# Antibody edits at the surface of a Burkholderia pseudomallei AMP-binding enzyme

A loop aspartate marks the site on this target, an AMP-binding enzyme from Burkholderia pseudomallei, where the heavy chain (HC) and light chain (LC) of an antibody Fv converge. All structures and binding changes described here are computational predictions rather than observations.

Target sequence: ICGFRIELGEIEAQLAKVAGVRETVVLARDSGSPAGEKRLVAYYTGNADVAALREQATRHLPAYMVPSAYVRLDAWPLTPN

Starting design: VH: EVQLQQSGAELVKPGASVKLSCKASGYTSPVYTVHWVKQRPGRGLEWIGRIFSLKDPVKYNLKFKSKATLTVDKPSSTAYMQLSSLTSEDSAVYYCARQDYDEGSYRMYWGQGTTLTVSS VL: QAVVTQESALTTSPGETVTLTCRSSTGAVTTSNFANWVQEKPRHLFTGLIGGTSNRIPGVPARFSGSLIGNKAALTITGAQTEDEAIYFCALLLNDLRVFGGGTKLTVL

This is the structural model for those sequences.
Amino acid sequence: ICGFRIELGEIEAQLAKVAGVRETVVLARDSGSPAGEKRLVAYYTGNADVAALREQATRHLPAYMVPSAYVRLDAWPLTPN
Amino acid sequence: EVQLQQSGAELVKPGASVKLSCKASGYTSPVYTVHWVKQRPGRGLEWIGRIFSLKDPVKYNLKFKSKATLTVDKPSSTAYMQLSSLTSEDSAVYYCARQDYDEGSYRMYWGQGTTLTVSS
Amino acid sequence: QAVVTQESALTTSPGETVTLTCRSSTGAVTTSNFANWVQEKPRHLFTGLIGGTSNRIPGVPARFSGSLIGNKAALTITGAQTEDEAIYFCALLLNDLRVFGGGTKLTVL
Repeated sequence: ICGFRIELGEIEAQLAKVAGVRETVVLARDSGSPAGEKRLVAYYTGNADVAALREQATRHLPAYMVPSAYVRLDAWPLTPN
Repeated sequence: EVQLQQSGAELVKPGASVKLSCKASGYTSPVYTVHWVKQRPGRGLEWIGRIFSLKDPVKYNLKFKSKATLTVDKPSSTAYMQLSSLTSEDSAVYYCARQDYDEGSYRMYWGQGTTLTVSS
Repeated sequence: QAVVTQESALTTSPGETVTLTCRSSTGAVTTSNFANWVQEKPRHLFTGLIGGTSNRIPGVPARFSGSLIGNKAALTITGAQTEDEAIYFCALLLNDLRVFGGGTKLTVL
């Protein structure tokens, strides 16, 4: 985003450590601004607390890698429970 | 906001196949799910299945697993459902419903329905 | 074989508060069941109202709200209006499948 390379998998790995998270995917999405700015959005499955996800990311990642939004999906993983 | 336009009514013979479409227009998310739903008079709504834009793309209601095939063409934002080996039990109105995943909101939209008549 | 059960019919009057419920045969409804509420009006007009238990879909009037009450999903209409006369379906995520209830016919007299 700010000229740094961002490894989305590194963000996903940190979020996957939160209790209740089953799967995550992080995308750099358009913010909707005219300048074409990007923001990081984390999508996850499982019953996890967004505050816990944000804290995990803030604690273990540089600020520019912390997702600005966390969206819980009702789409289901391939693996059995 | 998203608008969903479904393909027009179909009249087909038993044993044939049909491919129904559902085109999304307007502000859309790259992360979405499209559901397909069957409605017959007196039978309520039956969930056929869904296709997810990212992982684990297709899930079917077991009742429809050998009947329906769900696909999506991402560049055109068009979802498709193919129904095979049609019988009179497949005569119904079929809806697509699209859920776009965005922060801070839960957006879900329904198409206008496609009437399928299977007649010998 | 999960079944989702709704009241078959309810009657209310303009200005009244009415609550529709949605029960699962598999147990208590939680936020992990992602309850969705959809309104059907004549000529097969379907409008999504509530998604993910309590999230009002953009453009839906504020009188519609979703919640969990007594192990059920609930749709509450606060200050019902005559145009709210419709059939209301809920759908629950149960064992990775969406299961619709039979629908509640709401009459506003």

Numbering is sequential along each chain, and residues without an HC or LC label belong to the target. Initially, HC Tyr101, LC Leu93 and LC Arg98 surround the aspartate, Asp74. HC Asp102 pairs with Arg29, LC Ser32 hydrogen-bonds to Arg72, and HC Phe52 rests on Leu73 and Ala75. Each mutant is built on and compared with the reference, the best design so far.

## CDR-H2 and the target's arginines

Against the target, HC F52Y with HC D102Y makes for a worse predicted binder. HC Tyr102 lies against Arg29 but cannot form the aspartate's salt bridge. The antibody adopts a different pose, with HC Tyr52 touching Thr45, Leu73 and Asp74. The lost charge pair is a plausible cause, although the added hydroxyl at HC 52 may also matter.

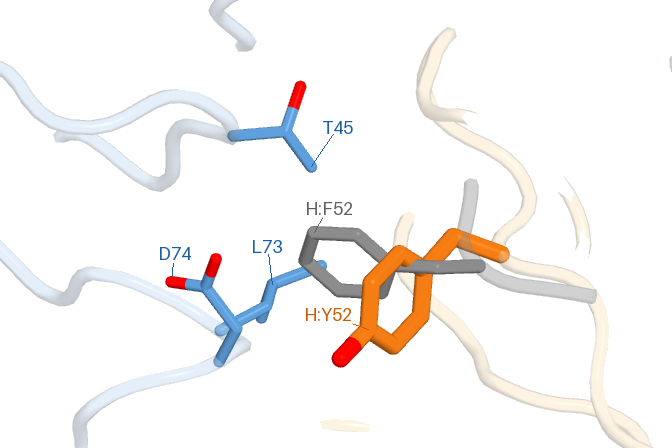
HC F52Y near Thr45, Leu73 and Asp74, with the old binder laid onto the new pose, the old side chain gray, the new one orange and target residues blue. The close-ups each come from a single predicted structure, whose polar contacts are dashed; the text follows the consensus of the predictions, so the two can differ.

With HC P30Y and HC F52Y, predicted binding goes down sharply. In the reference, HC Pro30 leans on Arg29 and HC Phe52 on Leu73 and Ala75. Both edits add bulk, but the mutant cannot be placed reliably, so no new contacts explain the loss.

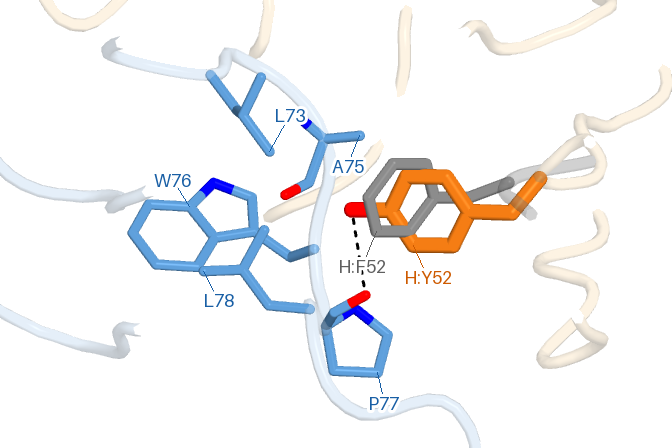
HC F52Y with target Leu73, Ala75, Trp76, Pro77 and Leu78.

For the HC F52L and LC S32D mutant, the interface is predicted to bind better, and both edits carry forward. LC Asp32 turns a hydrogen bond to Arg72 into a salt bridge. HC Leu52 keeps Ala75 and exchanges Leu73 for Leu78, while HC Ser29 loses its hydrogen bond to Arg29. The gain could come from charge complementarity, the fit of a smaller hydrophobic side chain, or both.

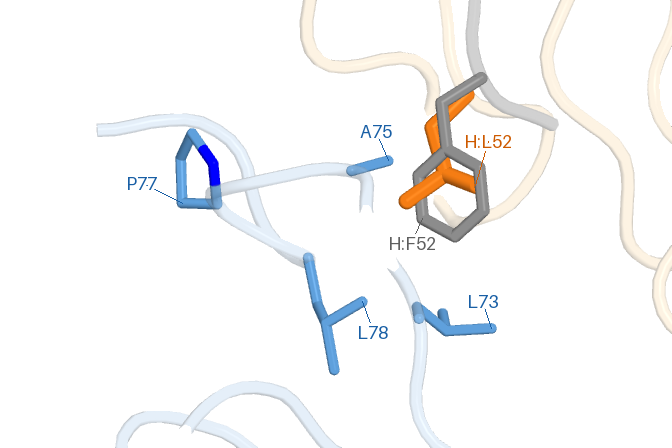
HC F52L beside target Leu73, Ala75, Pro77 and Leu78.

HC L52D with HC Y101P makes for a far worse binder in the prediction, and no dependable pose emerges. Aspartate brings a charge to where leucine meets nonpolar Ala75 and Leu78. Proline removes the tyrosine that covers Leu73 and hydrogen-bonds to Asp74, and it restricts the CDR-H3 backbone. Either change could be costly.

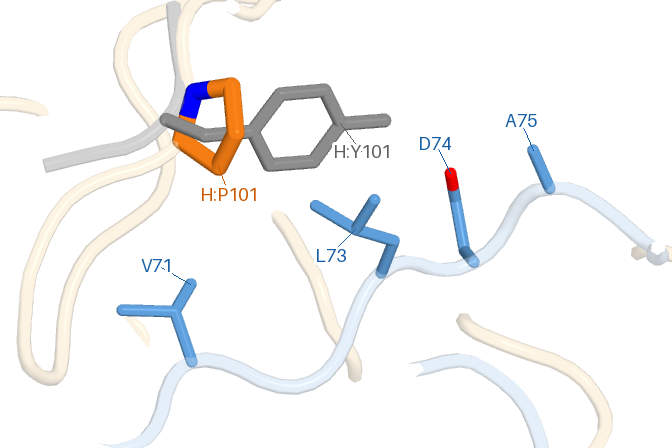
HC Y101P with target Val71, Leu73, Asp74 and Ala75.

## Asp74 and its flanks

With HC K59Q and LC R98T, computed binding stays about level, and the reference is retained. Neither side chain at HC 59 holds a stable target contact. LC Thr98 gives up the salt bridge to Asp74, and HC Arg50 loses a hydrogen bond to the Trp76 backbone. A new one from HC Tyr106 to the Arg72 backbone may compensate.

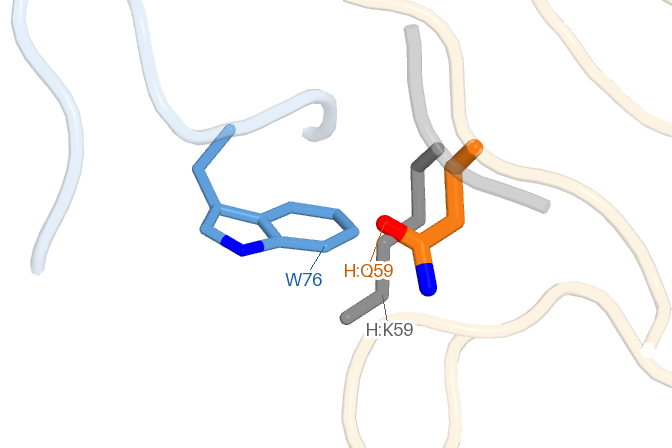
HC K59Q shown with target Trp76.

For the HC Q99H and LC D32Q mutant, the modelled interface binds far worse. Histidine at HC 99 only grazes Asp74, as glutamine does. LC Gln32 touches Asn47 but reduces the Arg72 salt bridge to a hydrogen bond, and HC Arg50 leaves Ala75. This fits a preference for an acid opposite Arg72, although the histidine's share is unknown.

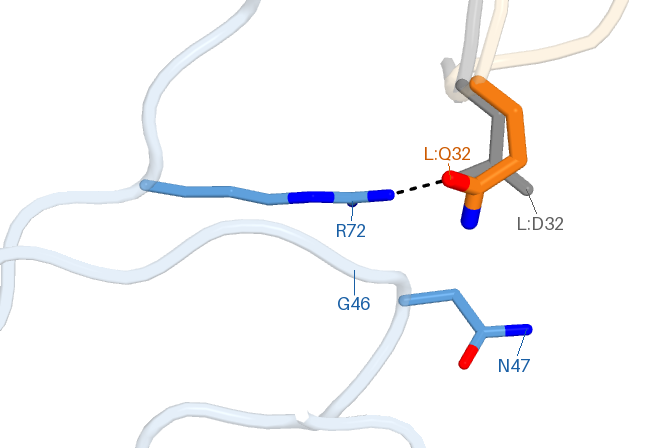
LC D32Q near target Gly46, Asn47 and Arg72.

Pairing HC V31A with HC K55G makes for a much poorer predicted binder. Both edits trim side chains that touch the target in the reference, HC Val31 at Tyr43 and HC Lys55 at Pro80. Lost packing and a more flexible CDR-H2 are possible causes, but the mutant's pose is too uncertain to tell.

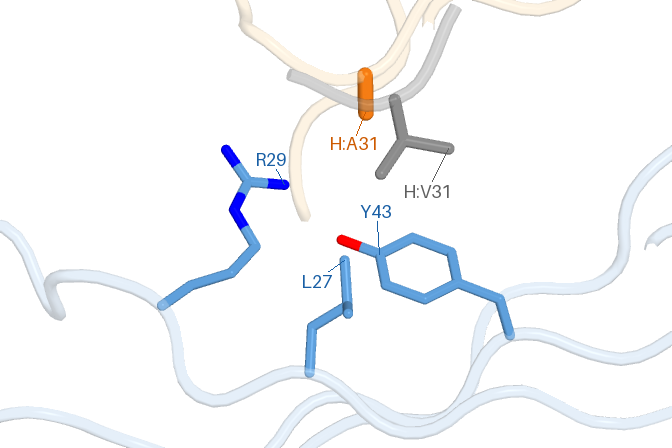
HC V31A, laid onto the reference pose, with target Leu27, Arg29 and Tyr43.

With HC Q99K and HC D102E, predicted binding goes up, and this mutant becomes the reference. HC Lys99 forms a salt bridge with Asp74, which glutamine hardly reaches. HC Glu102 preserves the Arg29 salt bridge with a longer side chain, while LC Phe34 loses contact with Leu73. The new charge pair is an appealing explanation, but the glutamate's extra reach may contribute.

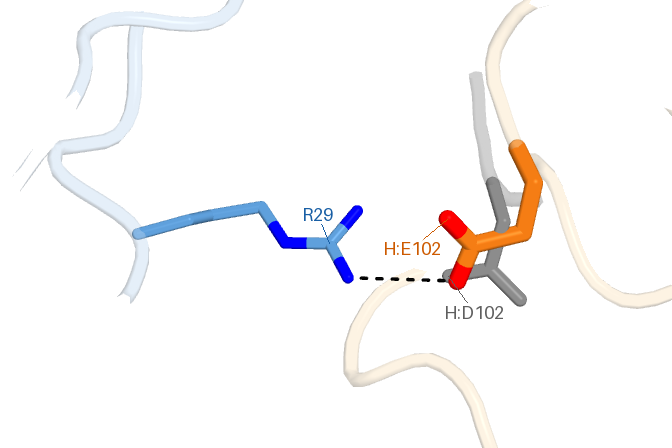
HC D102E opposite target Arg29.

## The loop around Trp76

For the LC L93F and LC L94I mutant, the interface is expected to bind far worse. LC Leu93 sits against Asp74 in the reference, whereas LC Leu94 has no persistent target contact. A larger ring or a branch close to the backbone might disturb CDR-L3, but without a trustworthy pose the cause remains open.

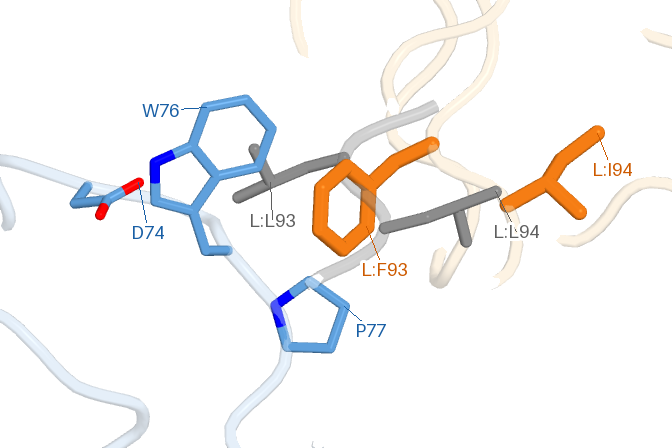
LC L93F and LC L94I with target Asp74, Trp76 and Pro77.

Against the target, HC K55F with HC P57S makes for a better predicted binder, and both edits are kept. Where lysine touches Thr79, HC Phe55 settles on Val25, Pro77 and Leu78, a nonpolar patch suited to an aromatic ring. HC Ser57 retains proline's contact with Pro77 and adds a hydrogen bond to the Trp76 backbone. Elsewhere, HC Tyr101 gains Tyr43 and LC Asp32 gains Asn47, suggesting that the pair seats the antibody more closely.

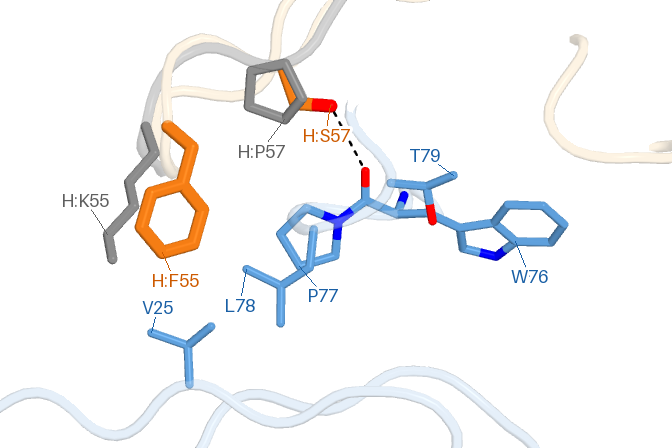
HC K55F and HC P57S with target Val25, Trp76, Pro77, Leu78 and Thr79.

With HC S57G and LC L93F, modelled binding goes down. Glycine loses the serine's hold on Trp76 and Pro77, and the recently gained contacts of HC Tyr101 with Tyr43 and LC Asp32 with Asn47 disappear. LC Phe93 reaches Trp76 as well as Asp74, so the ring can be accommodated, yet neither mutant carrying it improves on its reference.

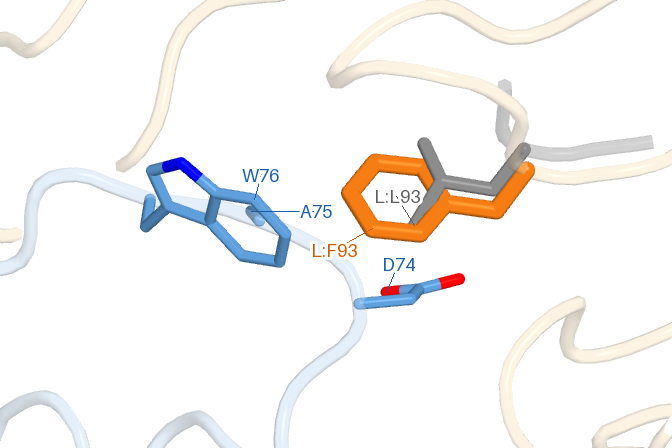
LC L93F beside target Asp74, Ala75 and Trp76.

## The strand surface and its edges

For the HC V31L and HC E102Q mutant, the computed interface binds far worse. HC Leu31 keeps Tyr43 and adds Leu73, but HC Gln102 loses the Arg29 salt bridge and merely brushes Val71. HC Tyr101 leaves Val71 and LC Asp32 leaves Asn47, while HC Tyr106 gains a hydrogen bond to the Arg72 backbone. As with HC D102Y, removing the acid accompanies a decline, which suggests that its charge matters.

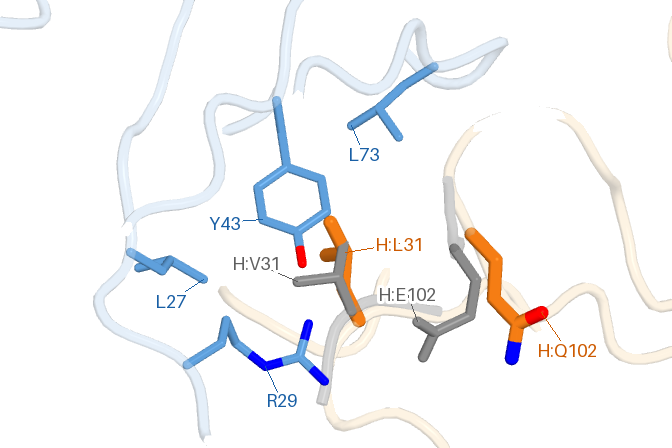
HC V31L and HC E102Q with target Leu27, Arg29, Tyr43 and Leu73.

HC V31M with HC Y101I makes for a much weaker binder in the model. HC Tyr101 spans Tyr43, Val71, Leu73 and Asp74 and hydrogen-bonds to the last, whereas isoleucine retains only Leu73. HC Met31 still meets Tyr43, but HC Pro30 loses Arg29 and LC Asp32 loses Asn47. The missing ring and hydroxyl seem the likelier cause.

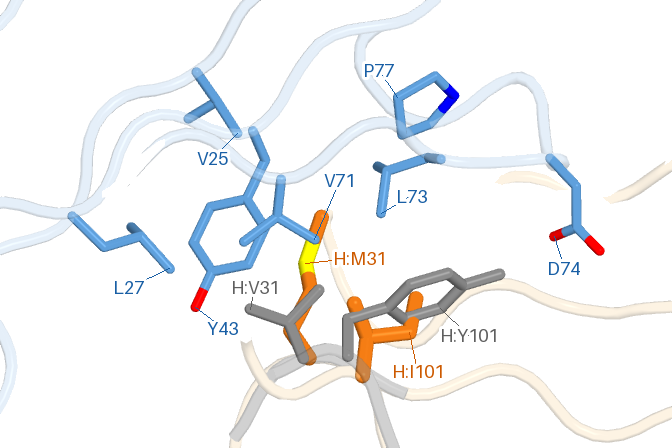
HC Y101I and HC V31M with target residues including Tyr43, Val71, Leu73 and Asp74.

With HC Y101L and LC L93P, expected binding falls steeply, and the antibody has no well-defined placement. Both edits replace residues that lie against Asp74. Leucine lacks tyrosine's broad face and hydroxyl, and proline may reshape CDR-L3, but their effects cannot be separated.

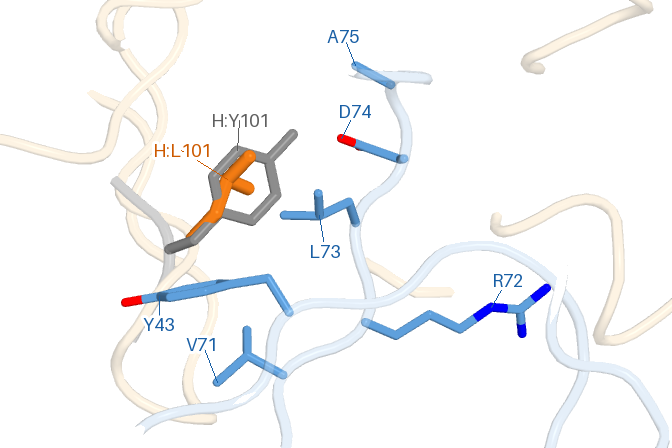
HC Y101L, laid onto the reference pose, with target Tyr43 and Val71 through Ala75.

For the HC Y101I and LC F34E mutant, the interface is predicted to bind far worse. In a different pose, HC Ile101 contacts Leu73 and Leu78. LC Glu34 skims Ala75, Trp76 and Pro77, whereas phenylalanine rests on Arg72 and Asp74. Both aromatic rings are gone, and the new acid may also be repelled by Asp74.

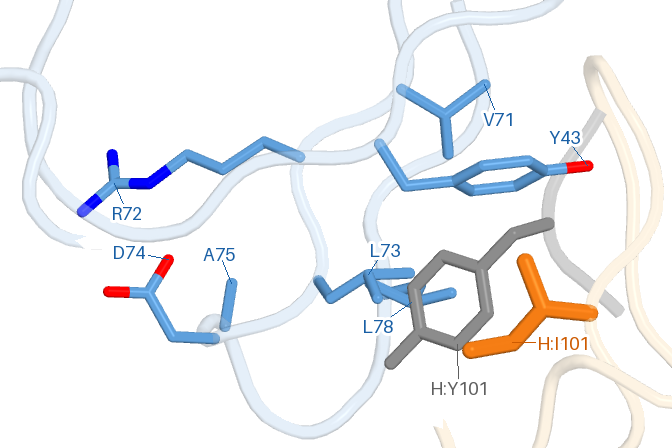
HC Y101I with target Tyr43, Val71 through Ala75, and Leu78.

Against the target, HC F55K with LC F34D makes for a far worse predicted binder. The pose shifts: HC Lys55 keeps Val25 and pairs with Glu12 but leaves Pro77 and Leu78, and LC Asp34 touches Ala75 instead of Arg72 and Asp74. HC Arg50 trades Ala75 for a salt bridge with Glu23, HC Leu52 gains Leu73, and HC Leu54 gains Leu27. These gains apparently cannot replace the lost aromatic packing, including that of HC Tyr101 on Tyr43 and Val71.

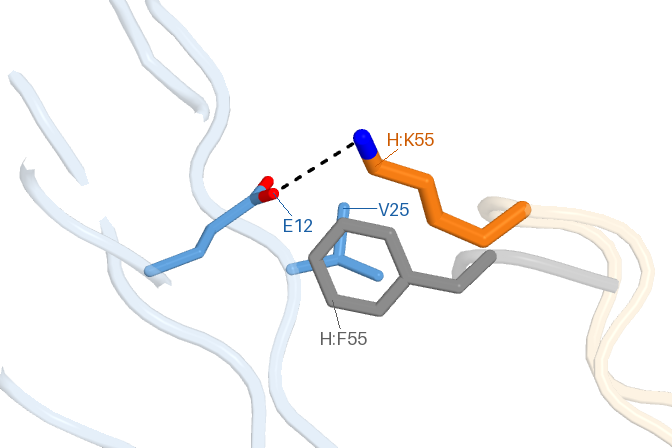
HC F55K near target Glu12 and Val25, with the old binder laid onto the new pose.

## The whole interface

The best design carries HC F52L, K55F, P57S, Q99K and D102E, together with LC S32D. It is predicted to bind far better than the start, through a confidently modelled interface.

Final design: VH: EVQLQQSGAELVKPGASVKLSCKASGYTSPVYTVHWVKQRPGRGLEWIGRILSLFDSVKYNLKFKSKATLTVDKPSSTAYMQLSSLTSEDSAVYYCARKDYEEGSYRMYWGQGTTLTVSS VL: QAVVTQESALTTSPGETVTLTCRSSTGAVTTDNFANWVQEKPRHLFTGLIGGTSNRIPGVPARFSGSLIGNKAALTITGAQTEDEAIYFCALLLNDLRVFGGGTKLTVL

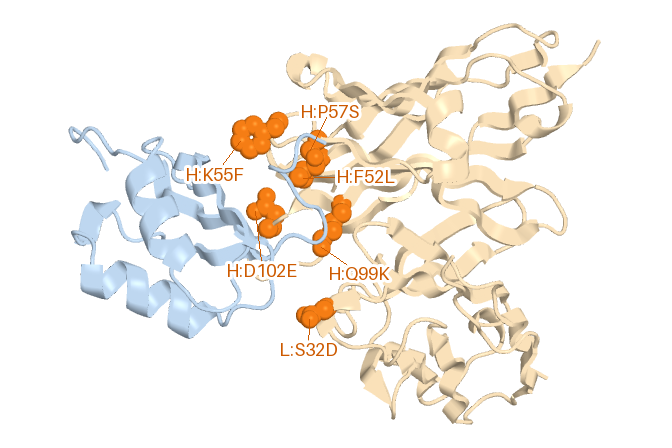
The final complex, with the target pale blue, the binder pale orange and side chains that differ from the start as orange spheres.

Because every mutant combines two edits, preferences at single positions are inferences. The predictions favor complementary charges: an acid at HC 102 for Arg29, aspartate at LC 32 for Arg72, and lysine at HC 99 for Asp74. LC Arg98 also pairs with Asp74 but appears replaceable in the one background tested.

They also favor aromatic packing, with HC Tyr101 across Tyr43, Val71, Leu73 and Asp74, LC Phe34 against Arg72 and Asp74, and HC Phe55 on Val25, Pro77 and Leu78. Moderately sized hydrophobic residues (HC Val31, HC Leu52 and LC Leu93) complete the packing, and HC Ser57 supplies a small polar partner for the Trp76 backbone.

The predictions argue against neutralizing the acids that face the arginines, replacing HC Tyr101 with an aliphatic residue, and putting charges at the hydrophobic contacts. Tyrosine at HC 52, phenylalanine at LC 93, and new glycines or prolines at contact positions likewise appear only in mutants predicted to bind worse.